# Editing a minibinder against Xenopus natural cytotoxicity triggering receptor 3

How does a small helical protein cover a surface that mixes oily and charged groups? This site on Xenopus natural cytotoxicity triggering receptor 3 presents tryptophan, alanine and proline alongside lysines, an arginine and a polar loop. Shielding nonpolar groups from water is generally favorable, while burying polar ones costs energy unless they find partners.

Target sequence: MKWSELLLILAAVRGSLSQNIEVSQIPEVNAIEGSTANLECSYNLSNLDLPAGWYKWYRHVLQGTNIFKSDDFKDRITKESRKDFLKKRSASIQLHRVTVTDTGMYFCEVEFSGQEQIKGHGKGTFLYVTVKPPSDQLTSSGA

Starting binder sequence: SLLKTLIALQKILDLIKLLRRYRKFLSDKSDFEGEEFKEIAGDFQKIIKKEAKEVVKEVKKALQ

Modelled complex:
Amino acid sequence: MKWSELLLILAAVRGSLSQNIEVSQIPEVNAIEGSTANLECSYNLSNLDLPAGWYKWYRHVLQGTNIFKSDDFKDRITKESRKDFLKKRSASIQLHRVTVTDTGMYFCEVEFSGQEQIKGHGKGTFLYVTVKPPSDQLTSSGA
Amino acid sequence: SLLKTLIALQKILDLIKLLRRYRKFLSDKSDFEGEEFKEIAGDFQKIIKKEAKEVVKEVKKALQ
């Protein structure tokens, strides 16, 4: 057997073991300033064998700053439990105490490790945060 | 044989890639809560241990 043929066979075997991952995000979320925004993310693997896996969320662009590490976000995030991440295929997060400056695009990325790296991302969620109306506007319009 | 040697080499290269992924995961420890980090690390270590045993098995076959 020629070396070139053997290399082609090894490449073909390796390629045929690839898995696909689909990651889904809700396109848009609306929240009032001070409330909690639910940023939903789910994934589907073609193979149910789930090795070591985890997820990350990014603001603005993929592969930018992981918001779990960002000082602006890290203390305001509740992450999906690992049990539900693995069993329910959920990578959702809650962003607490939202402000108007939180408005923007957020991307969910899911990664699993094995013989190959299996990685995917959603199409993004645009979070709209609106200002809470001052309560005195309704009660303080005095005569 | 030559085929067995190439299979063993491919397994070694795959193990090296897996170890690099584990190192990257460890460097991102702050991305995870403490209990979650330990669980993922444990799953990684199980995979690494399994693949290391397969490497040993394939190397032994190649040396026959």

The binder has 64 residues, with two helices joined by a loop. Each design is made from the current lead, the best design so far, and compared with it. All structures and outcomes here are computed rather than measured, so real binding may differ.

## Design 1: D28E

Problem: D28, in the binder's first helix, has no steady contact with the target. What happens when it is lengthened to glutamate?

Solution: Predicted affinity increases, and D28E is carried forward. E28 forms a salt bridge with the target's K56. The charge is unchanged, so the extra methylene probably supplies the reach needed to meet the lysine.

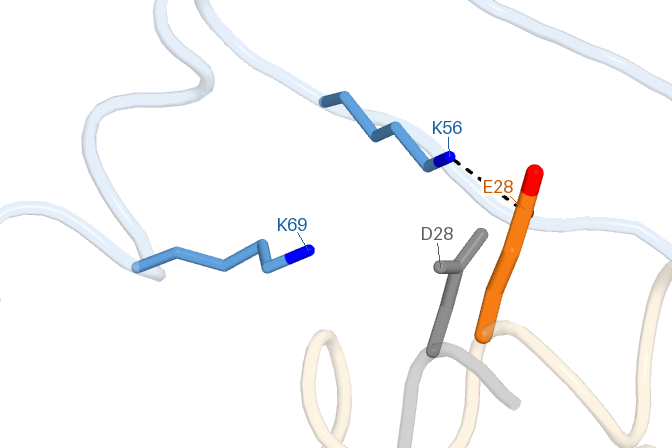
D28E beside target K56 and K69, with the old side chain in gray, the new one in orange and target residues in blue. Dashes in these pictures mark polar contacts in a single prediction; the text goes by what most predictions agree on, which may be fewer bonds.

## Design 2: I40L

Problem: I40, in the binder's second helix, rests against target W54 and R82. How does its isomer leucine compare?

Solution: This design is expected to be a weaker binder, so I40 stays. L40 still touches W54 but trades R82 for target A52. Both side chains are similarly oily, which suggests that the position of the branch matters to the fit.

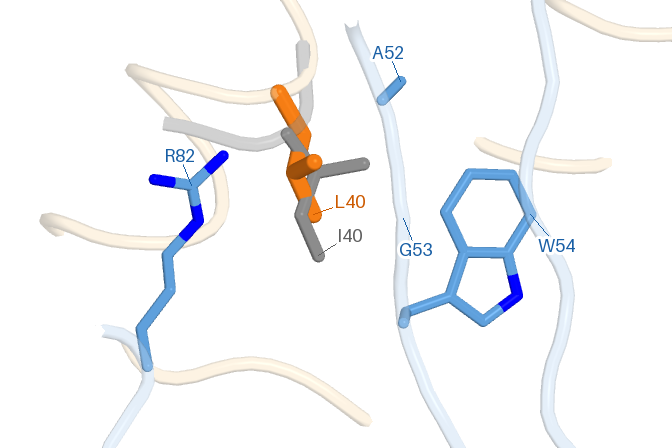
I40L with target A52, G53, W54 and R82.

## Design 3: F32Q

Problem: F32, in the binder's loop, lies against target W54. What follows when glutamine replaces the ring?

Solution: Predicted affinity decreases sharply, and the current lead keeps F32. The variant cannot be placed reliably on the target, so its contacts are unknown. A polar amide is probably a poor substitute for a broad, nonpolar ring against tryptophan.

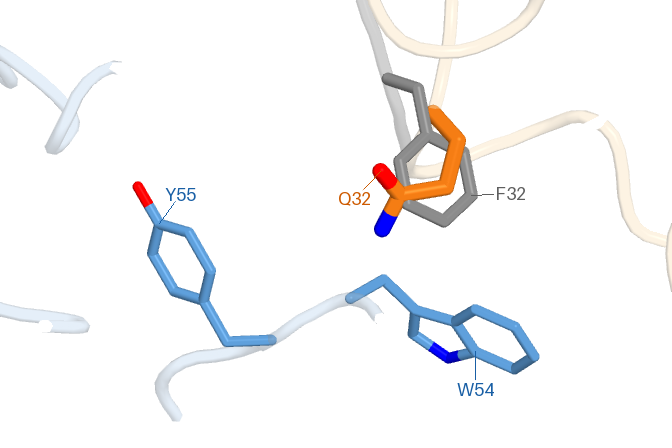
F32Q near target W54 and Y55.

## Design 4: E36W

Problem: The binder's E36, in the second helix, forms a salt bridge with target K79. How does tryptophan fare here?

Solution: A much weaker binder is expected, and the edit is dropped. No dependable binding arrangement emerges. The edit removes a charge partner for K79 and adds a bulky ring, and either change could contribute.

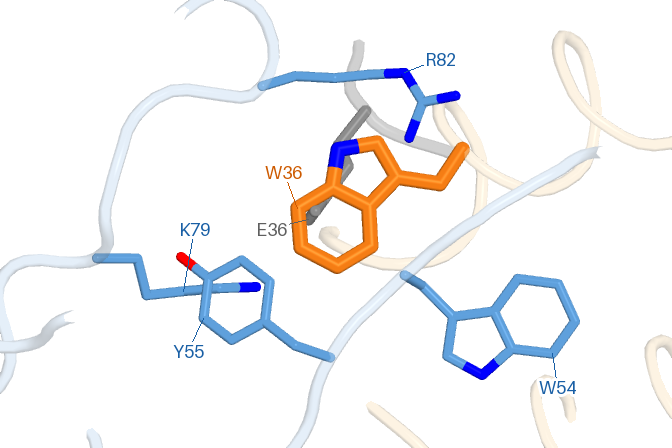
E36W laid onto the earlier design's pose, with target W54, Y55, K79 and R82.

## Design 5: D31F and F44V

Problem: In the current lead, first-helix D31 lies against target K56 and forms salt bridges with it and K69. The binder's F44, in the second helix, touches target A52, W54 and S113. What do phenylalanine at 31 and valine at 44 do together?

Solution: They greatly decrease predicted affinity, and neither is kept. The binder's placement becomes uncertain. Lost charge pairing at 31 and reduced nonpolar coverage at 44 are both plausible causes, which this design cannot separate.

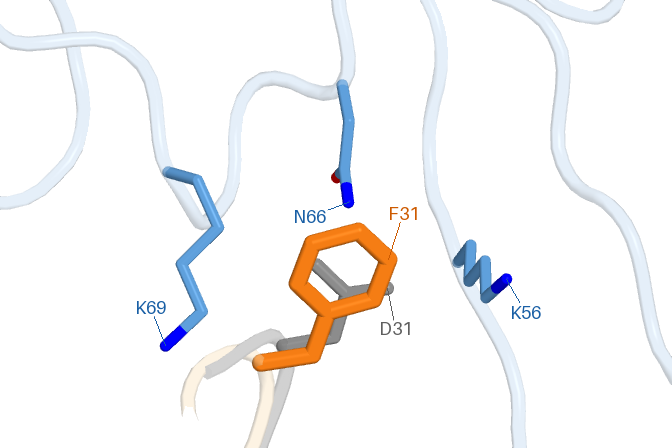
D31F with target K56, N66 and K69.

## Design 6: I7V

Problem: I7, early in the binder's first helix, makes no lasting contact with the target. Does shortening it to valine matter?

Solution: Predicted affinity is about the same, and the current lead stands. V7 also has no steady partner, so the missing carbon probably has little bearing on the interface.

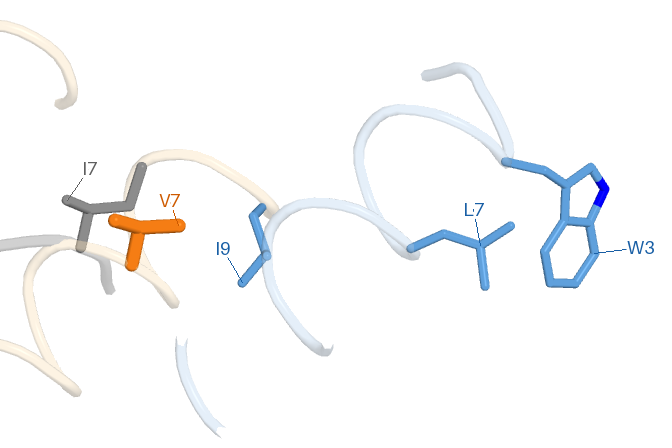
I7V with target W3, L7 and I9.

## Design 7: R21N and K24G

Problem: The binder's R21 hydrogen-bonds to the backbone of target G114 and Q115 and leans on E116 and Q117. K24, also in the binder's first helix, has no regular target contact. What comes of changing them to asparagine and glycine, respectively?

Solution: The result is expected to be a stronger binder, and both edits join the current lead. N21 retains the backbone hydrogen bond to G114 and the contact with Q117, while G24 has no steady partner. A shorter side chain at 21 may be easier to hold in place, or less positive charge may suit a site rich in basic residues. Neither edit can be credited alone.

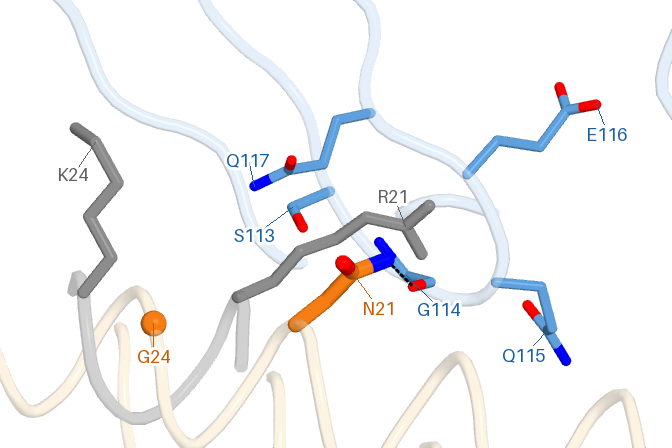
R21N and K24G with target residues S113 through Q117.

## Design 8: E36N

Problem: The binder's E36 still pairs with target K79. What is the effect of asparagine, which is polar but shorter and neutral?

Solution: Predicted affinity decreases, so E36 remains. N36 loses the salt bridge and only grazes target R82. Since tryptophan also fares poorly here, an acid that reaches K79 appears to be the useful feature.

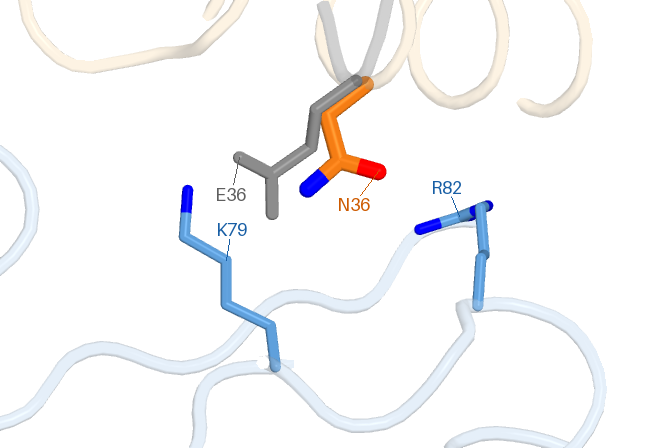
E36N near target K79 and R82.

## Design 9: E51N

Problem: E51, in the binder's second helix, hydrogen-bonds to target Q115 and rests against it. How does asparagine perform in this setting?

Solution: There is little change in predicted affinity, and the edit is not adopted. N51 keeps the hydrogen bond, though not the close packing. Because Q115 is neutral, an amide can plausibly serve it as well as an acid.

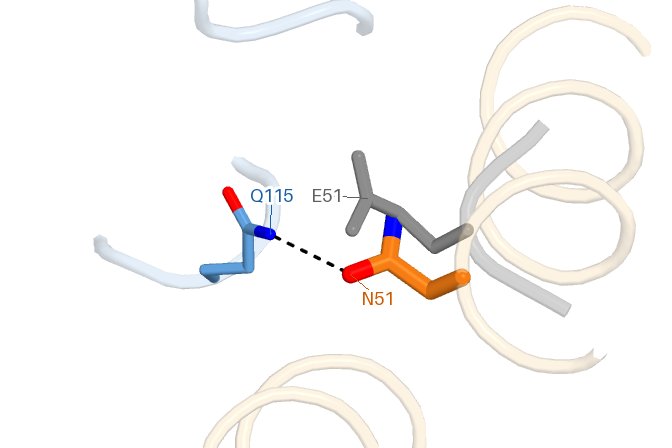
E51N beside target Q115.

## Design 10: N21H and I40Y

Problem: The binder's N21 hydrogen-bonds to the backbone of target G114 and touches Q117, while its I40 meets target W54 and R82. What if they become histidine and tyrosine, respectively?

Solution: The pair is expected to give a far weaker binder, and both edits are set aside. No trustworthy arrangement of the complex is found. Tyrosine may crowd W54, or histidine may disturb the backbone hydrogen bond, but their separate effects are unknown.

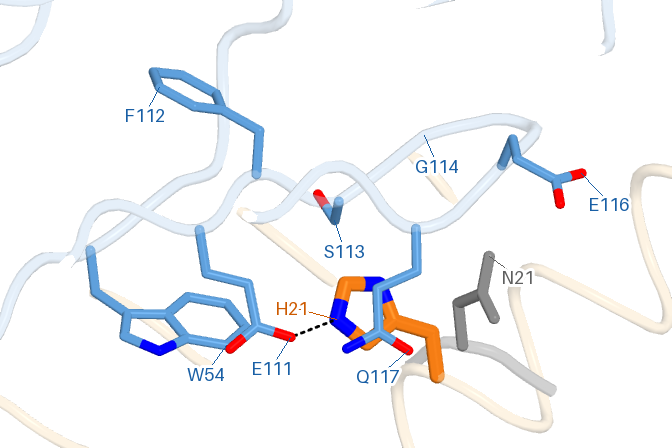
N21H with target residues including W54, E111, G114 and Q117.

## Design 11: F44K

Problem: The ring of the binder's F44 sits against A52, W54 and S113 on the target's strands. What does lysine do in its place?

Solution: A large decrease in predicted affinity follows, and F44 is retained. The variant's position is too uncertain to assign contacts. Lysine likely gives up the ring's broad packing and brings a charge into a mostly nonpolar patch.

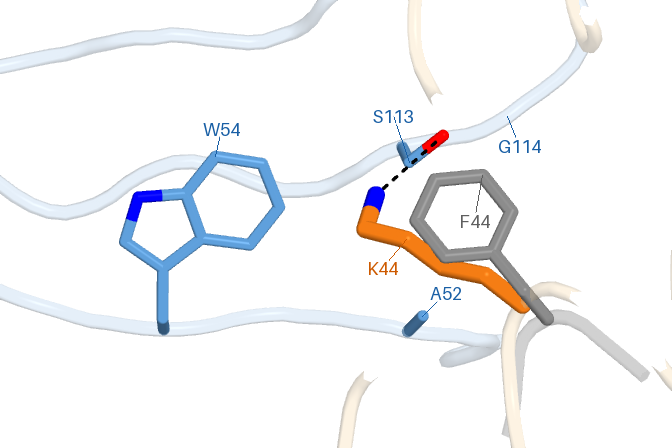
F44K with target A52, W54, S113 and G114.

## Design 12: I47A

Problem: I47, in the binder's second helix, touches P51 in a target loop. What happens when it is trimmed to alanine?

Solution: Predicted affinity increases, making this the current lead. A47 still touches P51. Elsewhere, binder K17 gains contact with target Q115 and binder E39 forms a salt bridge with target R82, while binder E51 stops packing against Q115. The smaller side chain may let the helices settle more favorably, and alanine's preference for helices may also help.

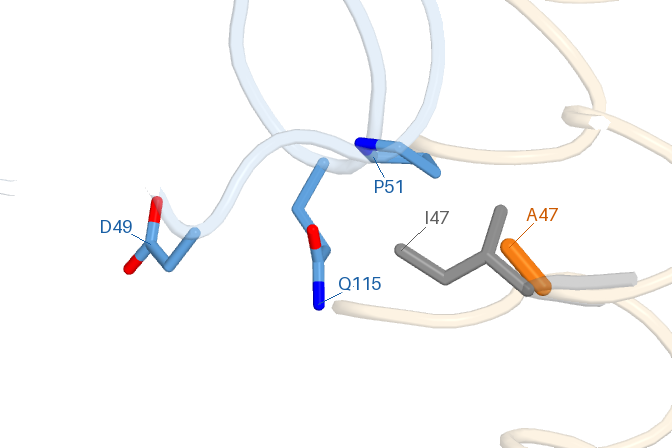
I47A with target D49, P51 and Q115.

## Design 13: A47W

Problem: The binder's A47 meets target P51 with just a methyl group. How does a tryptophan ring compare?

Solution: This variant is expected to be a weaker binder, so A47 stays. W47 also touches P51, but its bulk brings no new partner. With alanine ahead of both isoleucine and tryptophan, the position seems best suited to a small side chain.

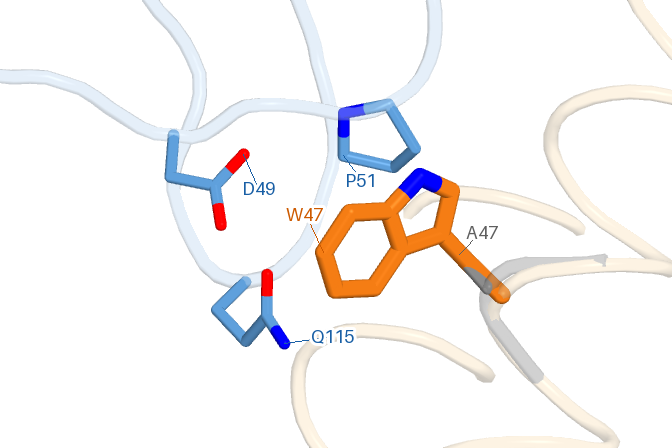
A47W with target D49, P51 and Q115.

## Design 14: S30D

Problem: S30, late in the binder's first helix, makes a backbone hydrogen bond to target K69. What does aspartate's negative charge change?

Solution: Predicted affinity holds roughly level, and S30 remains. D30 makes the same backbone hydrogen bond and adds no salt bridge. A contact through the main chain probably depends little on which of these side chains is present.

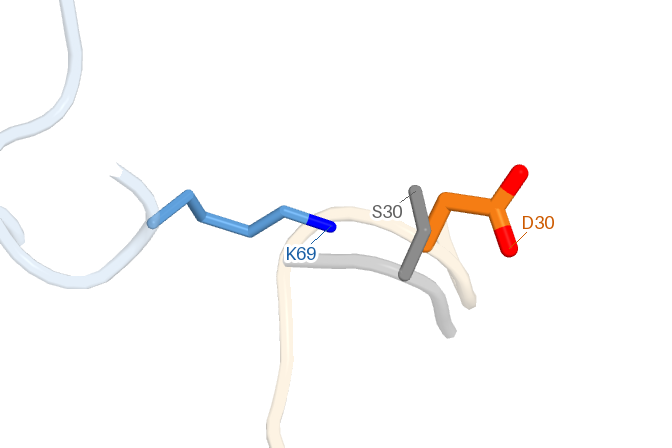
S30D beside target K69.

## Design 15: L18G

Problem: L18, in the binder's first helix, lies against target G114. What results from removing its side chain?

Solution: Predicted affinity decreases steeply, and L18 is kept. The binder shifts on the target, with G18 only brushing target E111, S113 and Q117. Binder K17 loses its contact with Q115 and its salt bridge with E116, and binder N21 trades its hydrogen bond to G114 for one to E111. The binder's Y22 and F25 gain contacts with target W54 and K56, respectively, but these apparently do not compensate. Leucine may brace the helix against the target loop, and glycine may also loosen the helix itself.

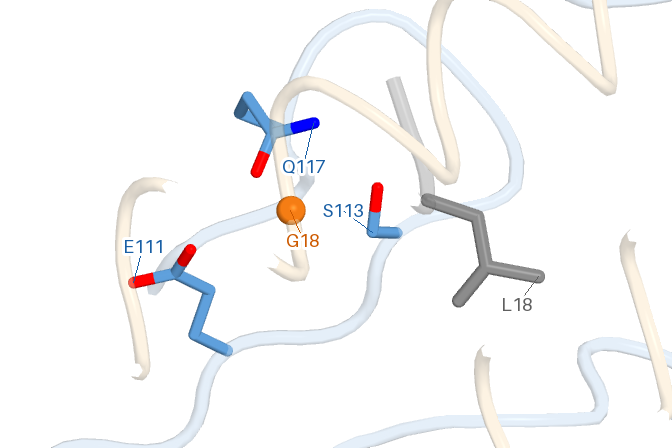
L18G with the old binder laid onto the new pose, near target E111, S113 and Q117.

## Design 16: L2F

Problem: L2, near the binder's amino terminus, touches target W3 in the starting design but has no steady contact in the current lead. Does phenylalanine make a difference?

Solution: The design is expected to bind about as well as the current lead, which stays unchanged. F2 finds no lasting partner either, suggesting that this end of the helix lies outside the main interface.

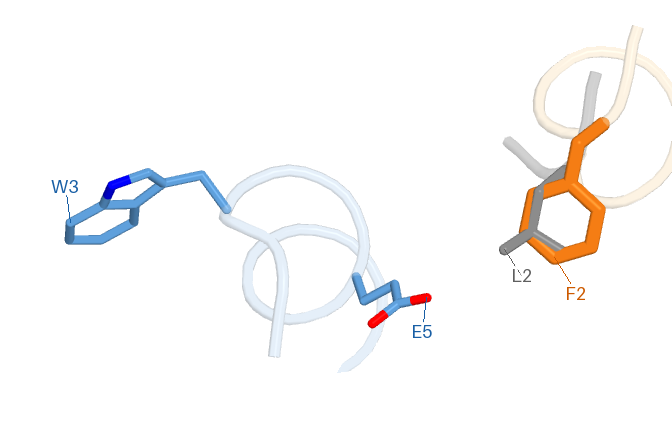
L2F with target W3 and E5.

## The overall best design

Design 12, carrying D28E, R21N, K24G and I47A, is the best of the series. It is expected to be a much stronger binder than the start, and its interface is predicted with confidence.

Final binder sequence: SLLKTLIALQKILDLIKLLRNYRGFLSEKSDFEGEEFKEIAGDFQKAIKKEAKEVVKEVKKALQ

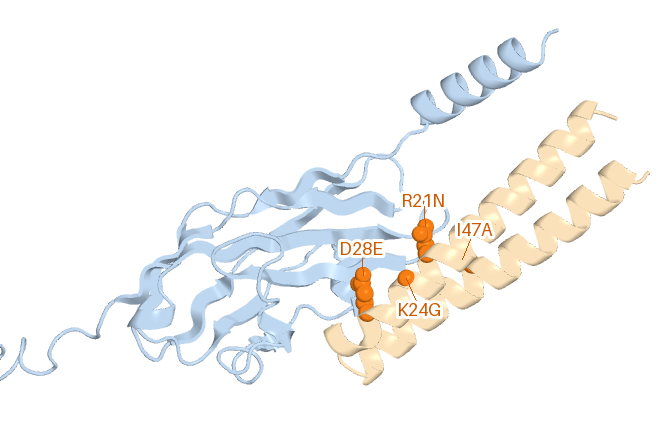
The whole final complex, with the target in pale blue, the binder in pale orange and side chains that differ from the start as orange spheres.

## What this target wants from a binder

The predictions favor a nonpolar center around target W54, supplied by the binder's F25, F32, I40 and F44. Single edits support phenylalanine at 32 and 44 and isoleucine at 40, while the case for F25 rests on its modelled contact.

Around that center, they favor acids that reach the target's positive charges: binder E28 and D31 for K56, E36 for K79, and E39 and D43 for R82. The evidence is most direct for glutamate at 28 and 36.

Along the target's G114 to Q117 stretch, the favored binder has leucine at 18, a backbone hydrogen-bond partner such as asparagine at 21, and K17 paired with target E116. Facing target P51, alanine at 47 does best. Binder positions 2, 7, 30 and 51 tolerate the edits tried.

The predictions argue against polar replacements for the binder's central rings, removing the acid at 36, placing glycine at 18 and adding bulk at 47.